Mutating a nanobody against a bacterial VOC domain-containing protein

Target sequence: MASQTHHALDYVEIPVTDFAAAKAFYGNAFGWTFNDYGPGPSYVGIQGDGGEVGGFRLTDEVTAGGPLVLLYSADLDASAQAVRDAGGTVTQGPYEFPGGRRFHFHDPAGNELGVWSAR

Starting nanobody sequence: EVQLVESGGGVVQPGGSLRLSCVASRIDFYHSPMAWYRQTPGNQRDWLATINMMGFTKYADSVKGRFTVSRDNAKNTVYLQMNSLRPEDTALYYCRDENFGYWGQGTLVTVSS

Predicted structure:
Amino acid sequence: MASQTHHALDYVEIPVTDFAAAKAFYGNAFGWTFNDYGPGPSYVGIQGDGGEVGGFRLTDEVTAGGPLVLLYSADLDASAQAVRDAGGTVTQGPYEFPGGRRFHFHDPAGNELGVWSAR
Amino acid sequence: EVQLVESGGGVVQPGGSLRLSCVASRIDFYHSPMAWYRQTPGNQRDWLATINMMGFTKYADSVKGRFTVSRDNAKNTVYLQMNSLRPEDTALYYCRDENFGYWGQGTLVTVSS
């Protein structure tokens, strides 16, 4: 299928301070899988059903205040627990909004993301 | 079905150049990081180079400075420009979709005087 759409949201790059820690958290919490681009650390791609959907960029520190990326969940309470179990911190919610419920969390590097569900 | 088809292999003298191509079909080529590997008989496939959708590249030390990977997303094609070829570069060259791990059939490069 054609994958390039002019001006679409196309690729999300998450700043991280430790590739192994990031892979462990997002893998354990949400089942994400990754591409390492050959031996040794250089860049980590986030696999999706039709190719990469994002990647991890190595940085010394994460700055607050970026766009909020929201993941979809079929079972929000289970997702909140999976975040805690993987070493993340739920920072807001779960709370209601017109489309359902959502929560926010910090990953181990300090990025804020959210998860939402229709329930 | 996913297909990766390499071409451009052949016989070349030491110090020469070749350009390999890999045409991909039935994958989301744009979002797939693509890589080149090579294999000699009786050995594992050795990683050579990777290029992602945004053009970031990484090279194995053995080919850095001599080989250049590039891609043309409009043609679903990844290239390997091989310069300053040496006899030890003789191998079967494969491209690979690093997202799902699909392999091509390979194209043979022989470097001999």

The site combined target strand residues, including N35, Y37, Y43 and E52, with loop residues such as Q4, D10, Y11 and G50. In the starting binder, CDR1 hydrogen-bonded to target S3, D10 and E52, CDR2 lay against target Y11 and Y37, and CDR3 reached target N35 and the stretch from Q47 to G51. Numbering is sequential along each chain and follows no antibody scheme. Residues belong to the binder unless marked as the target's.

All structures and binding effects were computed, not measured, and may be mistaken. Each mutant was built on and compared with the best design so far, called the reference.

1. D28N+M54R. In CDR1, D28 had hydrogen-bonded to target S3 and touched target G50, while M54 in CDR2 rested against target Y11. With both mutations in the sequence, predicted affinity was about unchanged, and the starting design remained the reference. N28 bonded to the backbone of target G50, and R54 kept the tyrosine contact while adding a salt bridge to target E13. E98 gained a backbone hydrogen bond to target Q47, but N99 lost its bond to target N35. These gains and losses may have cancelled.

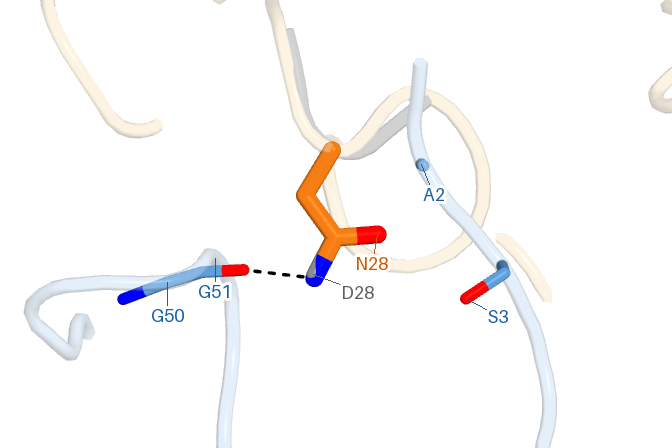
D28N near target A2, S3, G50 and G51, with the old side chain gray, the new one orange and target residues blue. These views use one predicted model apiece and draw its polar contacts as dashes; the text goes by what most predictions agree on, which may be fewer bonds.

2. F100D. The ring of F100, in CDR3, had lain against target D49 and G50. Modelled in complex with the target, F100D was an affinity-enhancing change, and it became the reference. D100 made no stable contact with the target. Instead, N52 and M53 gained contacts with target E52, including a hydrogen bond from N52, while P33 left target Y37 and framework W47 left target G38 and P39. The benefit was probably indirect, with removal of the ring letting the binder settle differently.

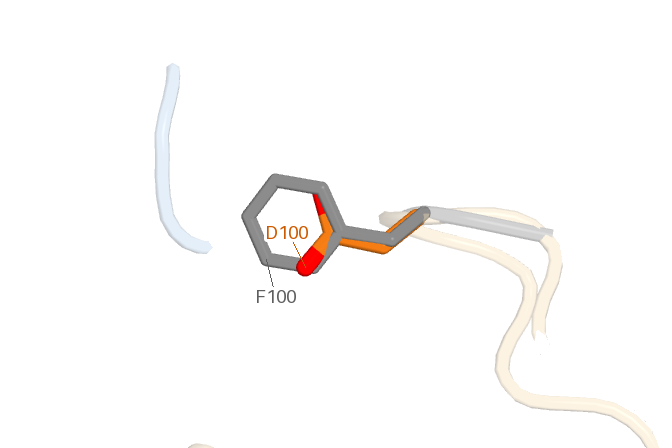
F100D, with the old binder superimposed on the new pose and no target residue near enough to draw.

3. Y30F+T50Y. Y30 in CDR1 had touched target Q4 and D10 and hydrogen-bonded to the latter, whereas T50 in CDR2 only grazed target Y37. Introducing the pair sharply lowered predicted affinity, and it was discarded. No reliable binding pose emerged. Phenylalanine lacks the hydroxyl that can bond to an aspartate, and tyrosine needs much more room than threonine, but the two effects could not be separated.

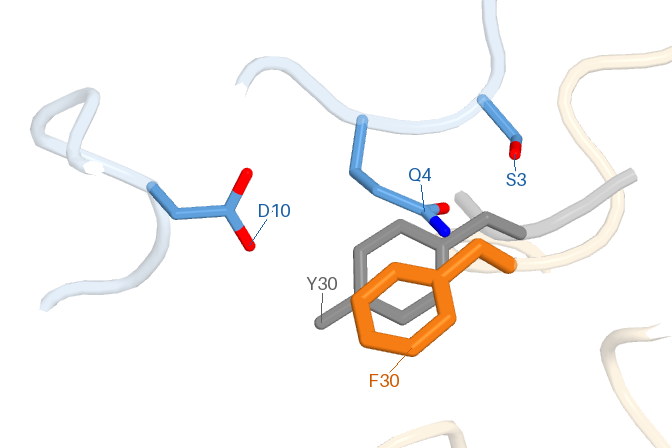
Y30F beside target S3, Q4 and D10.

4. N99L. N99 in CDR3 had touched target G50 and hydrogen-bonded to target Q47 and the backbone of target G51. With N99L, the binder was predicted to hold the target about as firmly, so the reference stood. Leucine lay against both glycines without those bonds, and M53 lost contact with target E52. The asparagine's hydrogen bonds apparently offered little over a nonpolar side chain of similar size.

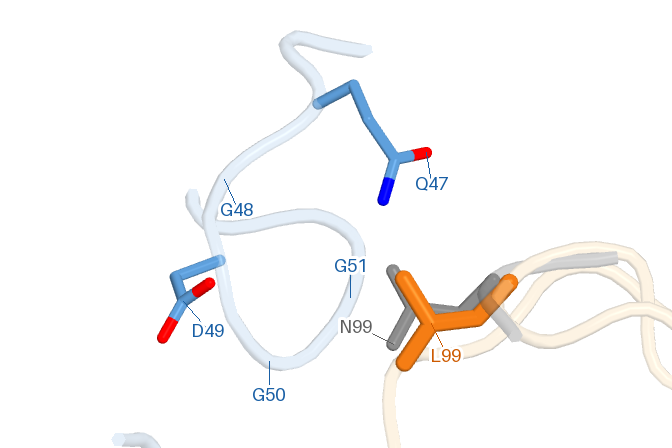
N99L beside the target segment from Q47 to G51.

5. T50W+N99S. T50 had made only marginal contact with target Y37, and N99 had bonded to target Q47 and G51. On the computed evidence, the pair was a gain for binding, and both mutations were carried forward. W50 spread across target N35 and Y37 and hydrogen-bonded to the backbone of target D36, while S99 merely brushed target G50 and G51. Y30 lost its hold on target D10, and M53 on target E52. Tryptophan offers a broad face and an NH donor, which plausibly suited this exposed strand, although the serine may have shared the credit.

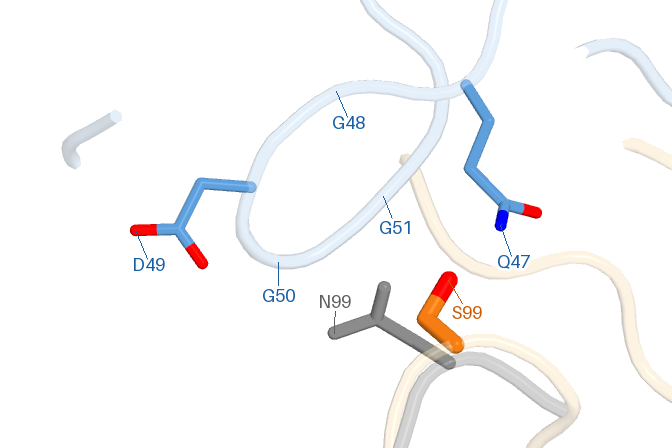
N99S beside the target segment from Q47 to G51.

6. Y30D+K58L. Y30 now touched only target Q4, and K58 in CDR2 skimmed target D36, Y37 and G38. Once these mutations were present, expected affinity was far lower, and neither was kept. The complex could not be modelled with confidence. One mutation added a negative charge near target D10 and the other removed a positive charge near target D36. Either might have been unfavorable on this acidic surface.

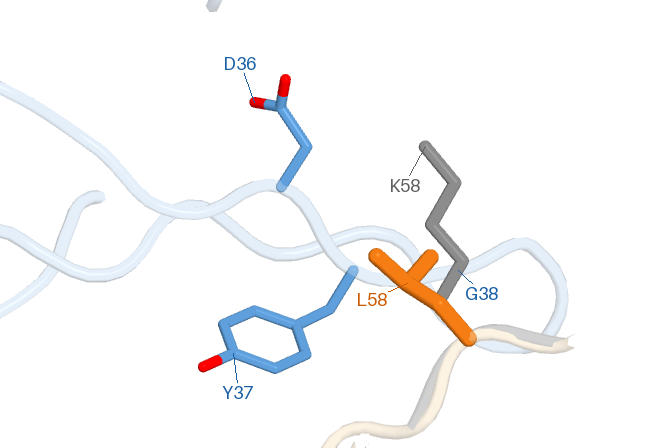
K58L near target D36, Y37 and G38, with the mutant superimposed on the earlier pose.

7. M54R. M54 had still rested against target Y11. In the model, this was a strongly affinity-reducing change, and methionine was retained. No dependable pose was found, although the same arginine had been tolerated alongside D28N in mutant 1. Its effect therefore seemed to depend on context. The intervening mutations may have left the binder seated so that a long, charged side chain no longer fitted.

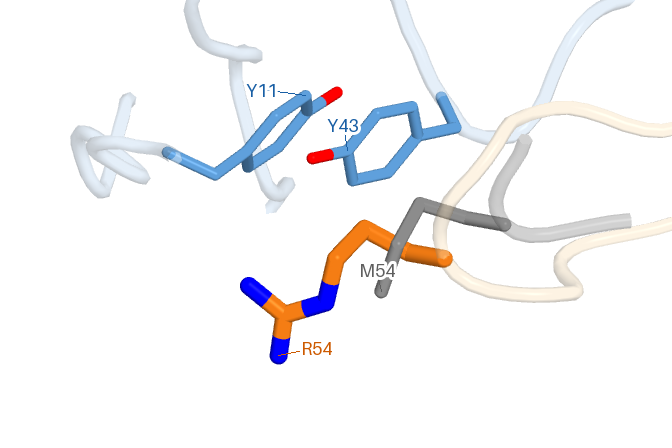
M54R near target Y11 and Y43.

8. N52V+F56Y. Within CDR2, N52 had contacted target Y37 and hydrogen-bonded to target E52, while F56 nestled against target Y37, P41 and Y43. Introducing the two mutations greatly lowered computed affinity, and the reference was unchanged. The binder's placement became uncertain. Valine cannot donate a side-chain hydrogen bond to a glutamate, which offered one explanation, but this mutant alone could not clear the added hydroxyl at position 56.

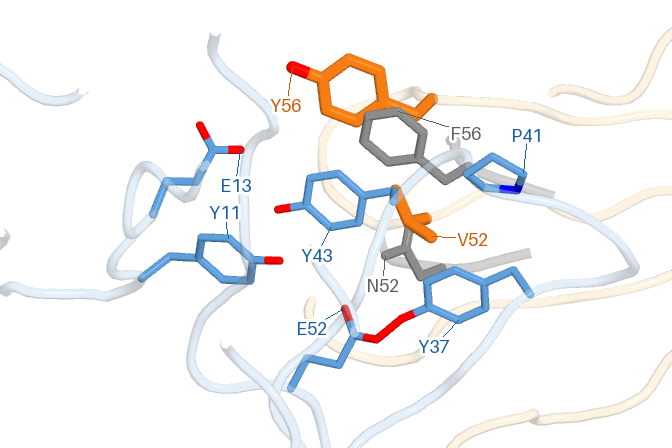
N52V+F56Y among target Y11, E13, Y37, P41, Y43 and E52.

9. N52H. This mutation replaced only the asparagine that lay against target Y37 and bonded to target E52. With histidine there, the binder was predicted to hold the target far less firmly, and the mutant was dropped. Again there was no trustworthy pose. Histidine can donate a hydrogen bond, but it is bulkier and places its donors differently. Together with mutant 8, this suggested that the position needed both the size and the polarity of asparagine.

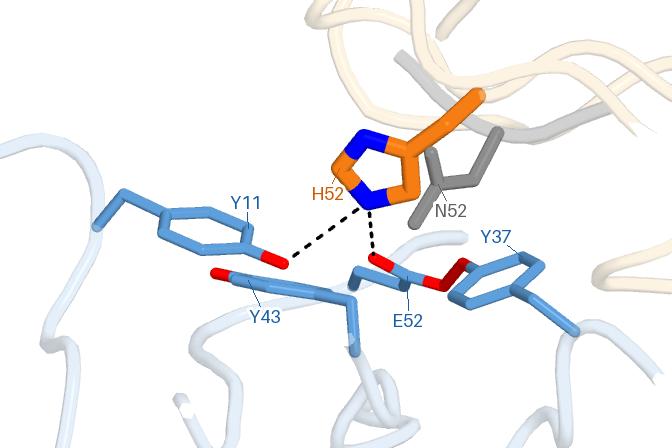
N52H among target Y11, Y37, Y43 and E52.

10. P33H. P33 in CDR1 had touched target E52. Judged by the prediction, P33H was a loss for binding, and proline stayed. H33 contacted and hydrogen-bonded to target N35 and Y37, but W50 lost its contact with target N35. The histidine may have competed with the tryptophan for the same surface, and replacing proline may also have loosened the loop.

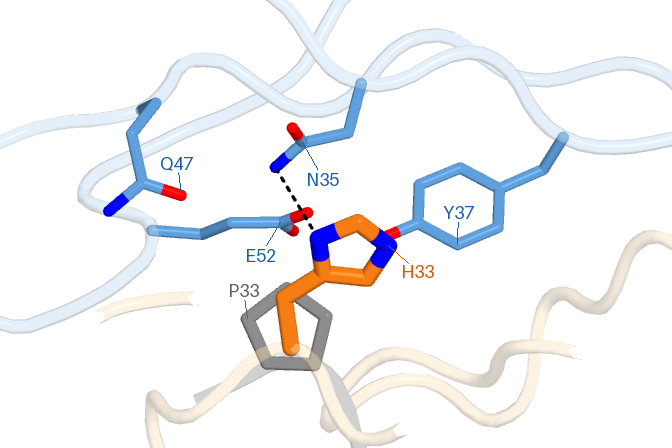
P33H near target N35, Y37, Q47 and E52.

11. F56R. F56 had occupied the patch formed by target Y37, P41 and Y43. With arginine in the sequence, predicted affinity was much lower, and the mutation was rejected. The modelling did not settle on a credible complex. Tyrosine and proline rings make good partners for another aromatic ring, and a flexible, charged side chain was probably a poor substitute.

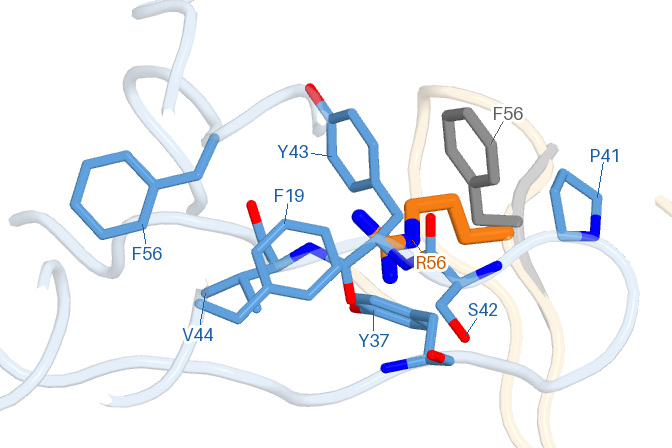
F56R near target Y37, P41, S42 and Y43, with the mutant superimposed on the earlier pose.

12. T57I. T57 in CDR2 had formed a backbone-to-backbone hydrogen bond with target G38. For the computed complex, T57I was an affinity-enhancing change, and it entered the reference. I57 made the same bond, so the contacts did not explain the gain. Isoleucine keeps the beta-branching of threonine and may have helped hold this stretch of backbone in an extended shape.

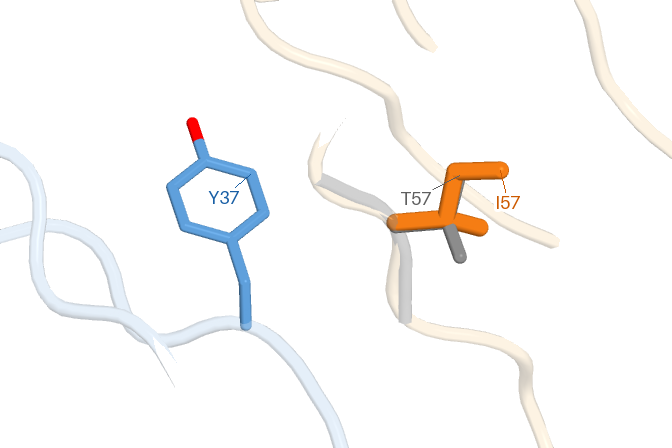
T57I near target Y37.

13. S32R+F56L. S32 in CDR1 had lightly touched target G51, and F56 had lain against target Y37, P41 and Y43. Introducing this pair lowered modelled affinity severely, and it was set aside. No convincing pose remained to inspect. Leucine is hydrophobic but lacks a flat ring, while arginine is far larger than serine, so lost aromatic contact, crowding or both could have been responsible.

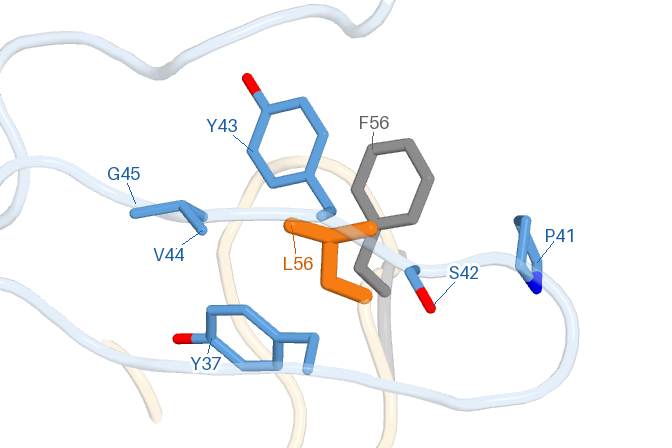
F56L near target Y37, P41, S42 and Y43, with the mutant superimposed on the earlier pose.

14. S32Y+W50F. S32 had sat at the edge of target G51, while W50 covered target N35 and Y37 and bonded to the backbone of target D36. With these mutations, the binder was expected to hold the target much less firmly, and the reference stood. Y32 lay against target G50 and G51 and bonded to the latter's backbone, but F50 reached only target Y37. N52 lost target E52 and F56 lost target Y37. New contacts from Y30, P33 and W47 apparently did not compensate. Either mutation could have disturbed the CDR2 contacts.

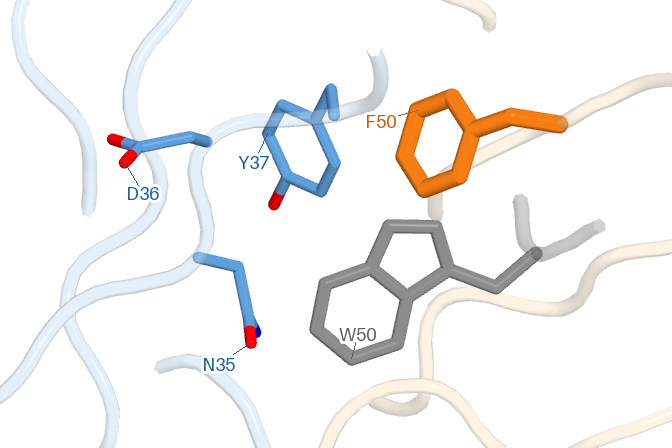
W50F beside target N35, D36 and Y37.

15. D28R+F56Y. D28 had by now only brushed target M1 and Q4, and F56 still met target Y37, P41 and Y43. By the prediction, the pair was a gain for binding, and it became the reference. R28 just reached target A2, and Y56 preserved the phenylalanine's contacts. F29 gained target G50, and H31 exchanged contact with target G51 for target D10 and Y11. M53 left target Y11, and S99 lost a bond to target Q47. Reversing the charge at position 28 may have suited the acidic target, but neither mutation was tested alone. The tolerance of Y56 here pointed to N52V as the likelier liability in mutant 8.

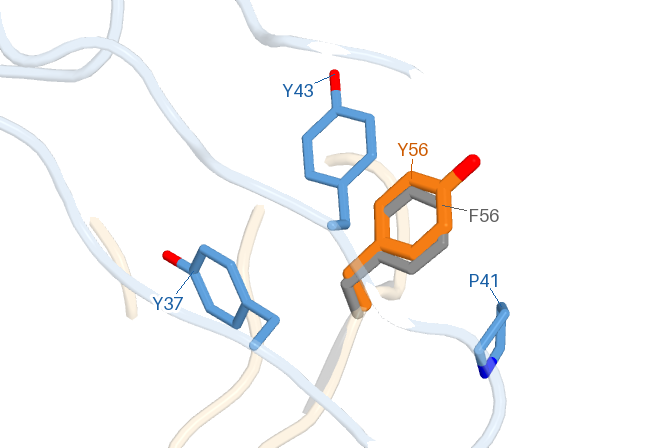
F56Y beside target Y37, P41 and Y43.

16. S99N. S99 had touched target G50 and hydrogen-bonded to its backbone. Once asparagine was restored, computed affinity was lower, so serine was kept. N99 contacted target G50 and G51 and bonded to the backbone of the latter. H31 regained target G51 and M53 regained target Y11, but F29 lost target G50 and H31 lost close contact with target Y11 and E52. Since asparagine and leucine had performed alike, the smaller size of serine may have been what helped, by letting CDR1 seat better.

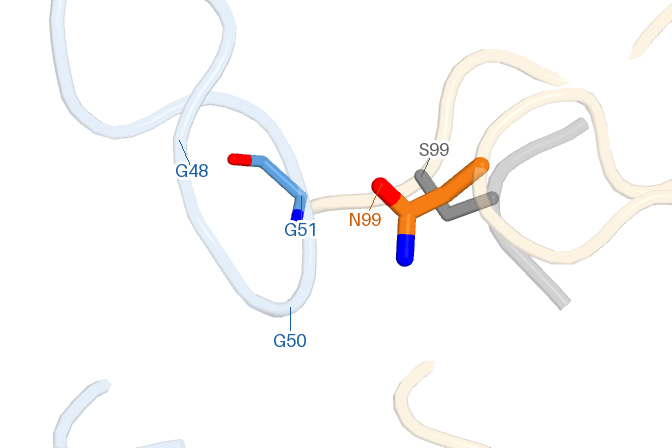
S99N near target G48, G50 and G51.

The best design was mutant 15, which carried D28R+T50W+F56Y+T57I+N99S+F100D. It had a confidently modelled interface and was predicted to bind far better than the starting nanobody.

Final sequence: EVQLVESGGGVVQPGGSLRLSCVASRIRFYHSPMAWYRQTPGNQRDWLAWINMMGYIKYADSVKGRFTVSRDNAKNTVYLQMNSLRPEDTALYYCRDESDGYWGQGTLVTVSS

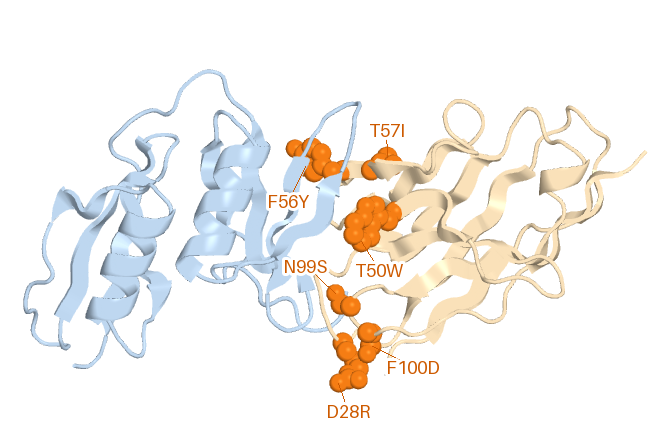
The final complex, with the target pale blue, the binder pale orange and side chains that differ from the start shown as orange spheres.

The predictions favored a binder that gathered CDR2 around target Y37. This meant tryptophan at position 50 to span target N35 and Y37 and bond to the D36 backbone, asparagine at 52 to bond to target E52, and an aromatic ring at 56 against target Y37, P41 and Y43. Methionine at 54 covered target Y11, and isoleucine was preferred to threonine at 57, where the backbone paired with target G38. In CDR1, Y30 met target S3 and Q4, while H31, which was never varied, linked target D10, Y11 and E52. CDR3 did best with a small serine at 99 beside target G50 and aspartate in place of phenylalanine at 100.

The predictions disfavored replacing N52 or P33, putting arginine at 56 and, in the later background, putting arginine at 54. Mutations of Y30 or K58, large residues at 32, smaller rings at 50 and leucine at 56 also warranted caution, though they were tested only in pairs. Added hydrogen bonds or salt bridges did not by themselves improve predicted binding, and they appeared costly when they came at the expense of the central CDR2 contacts.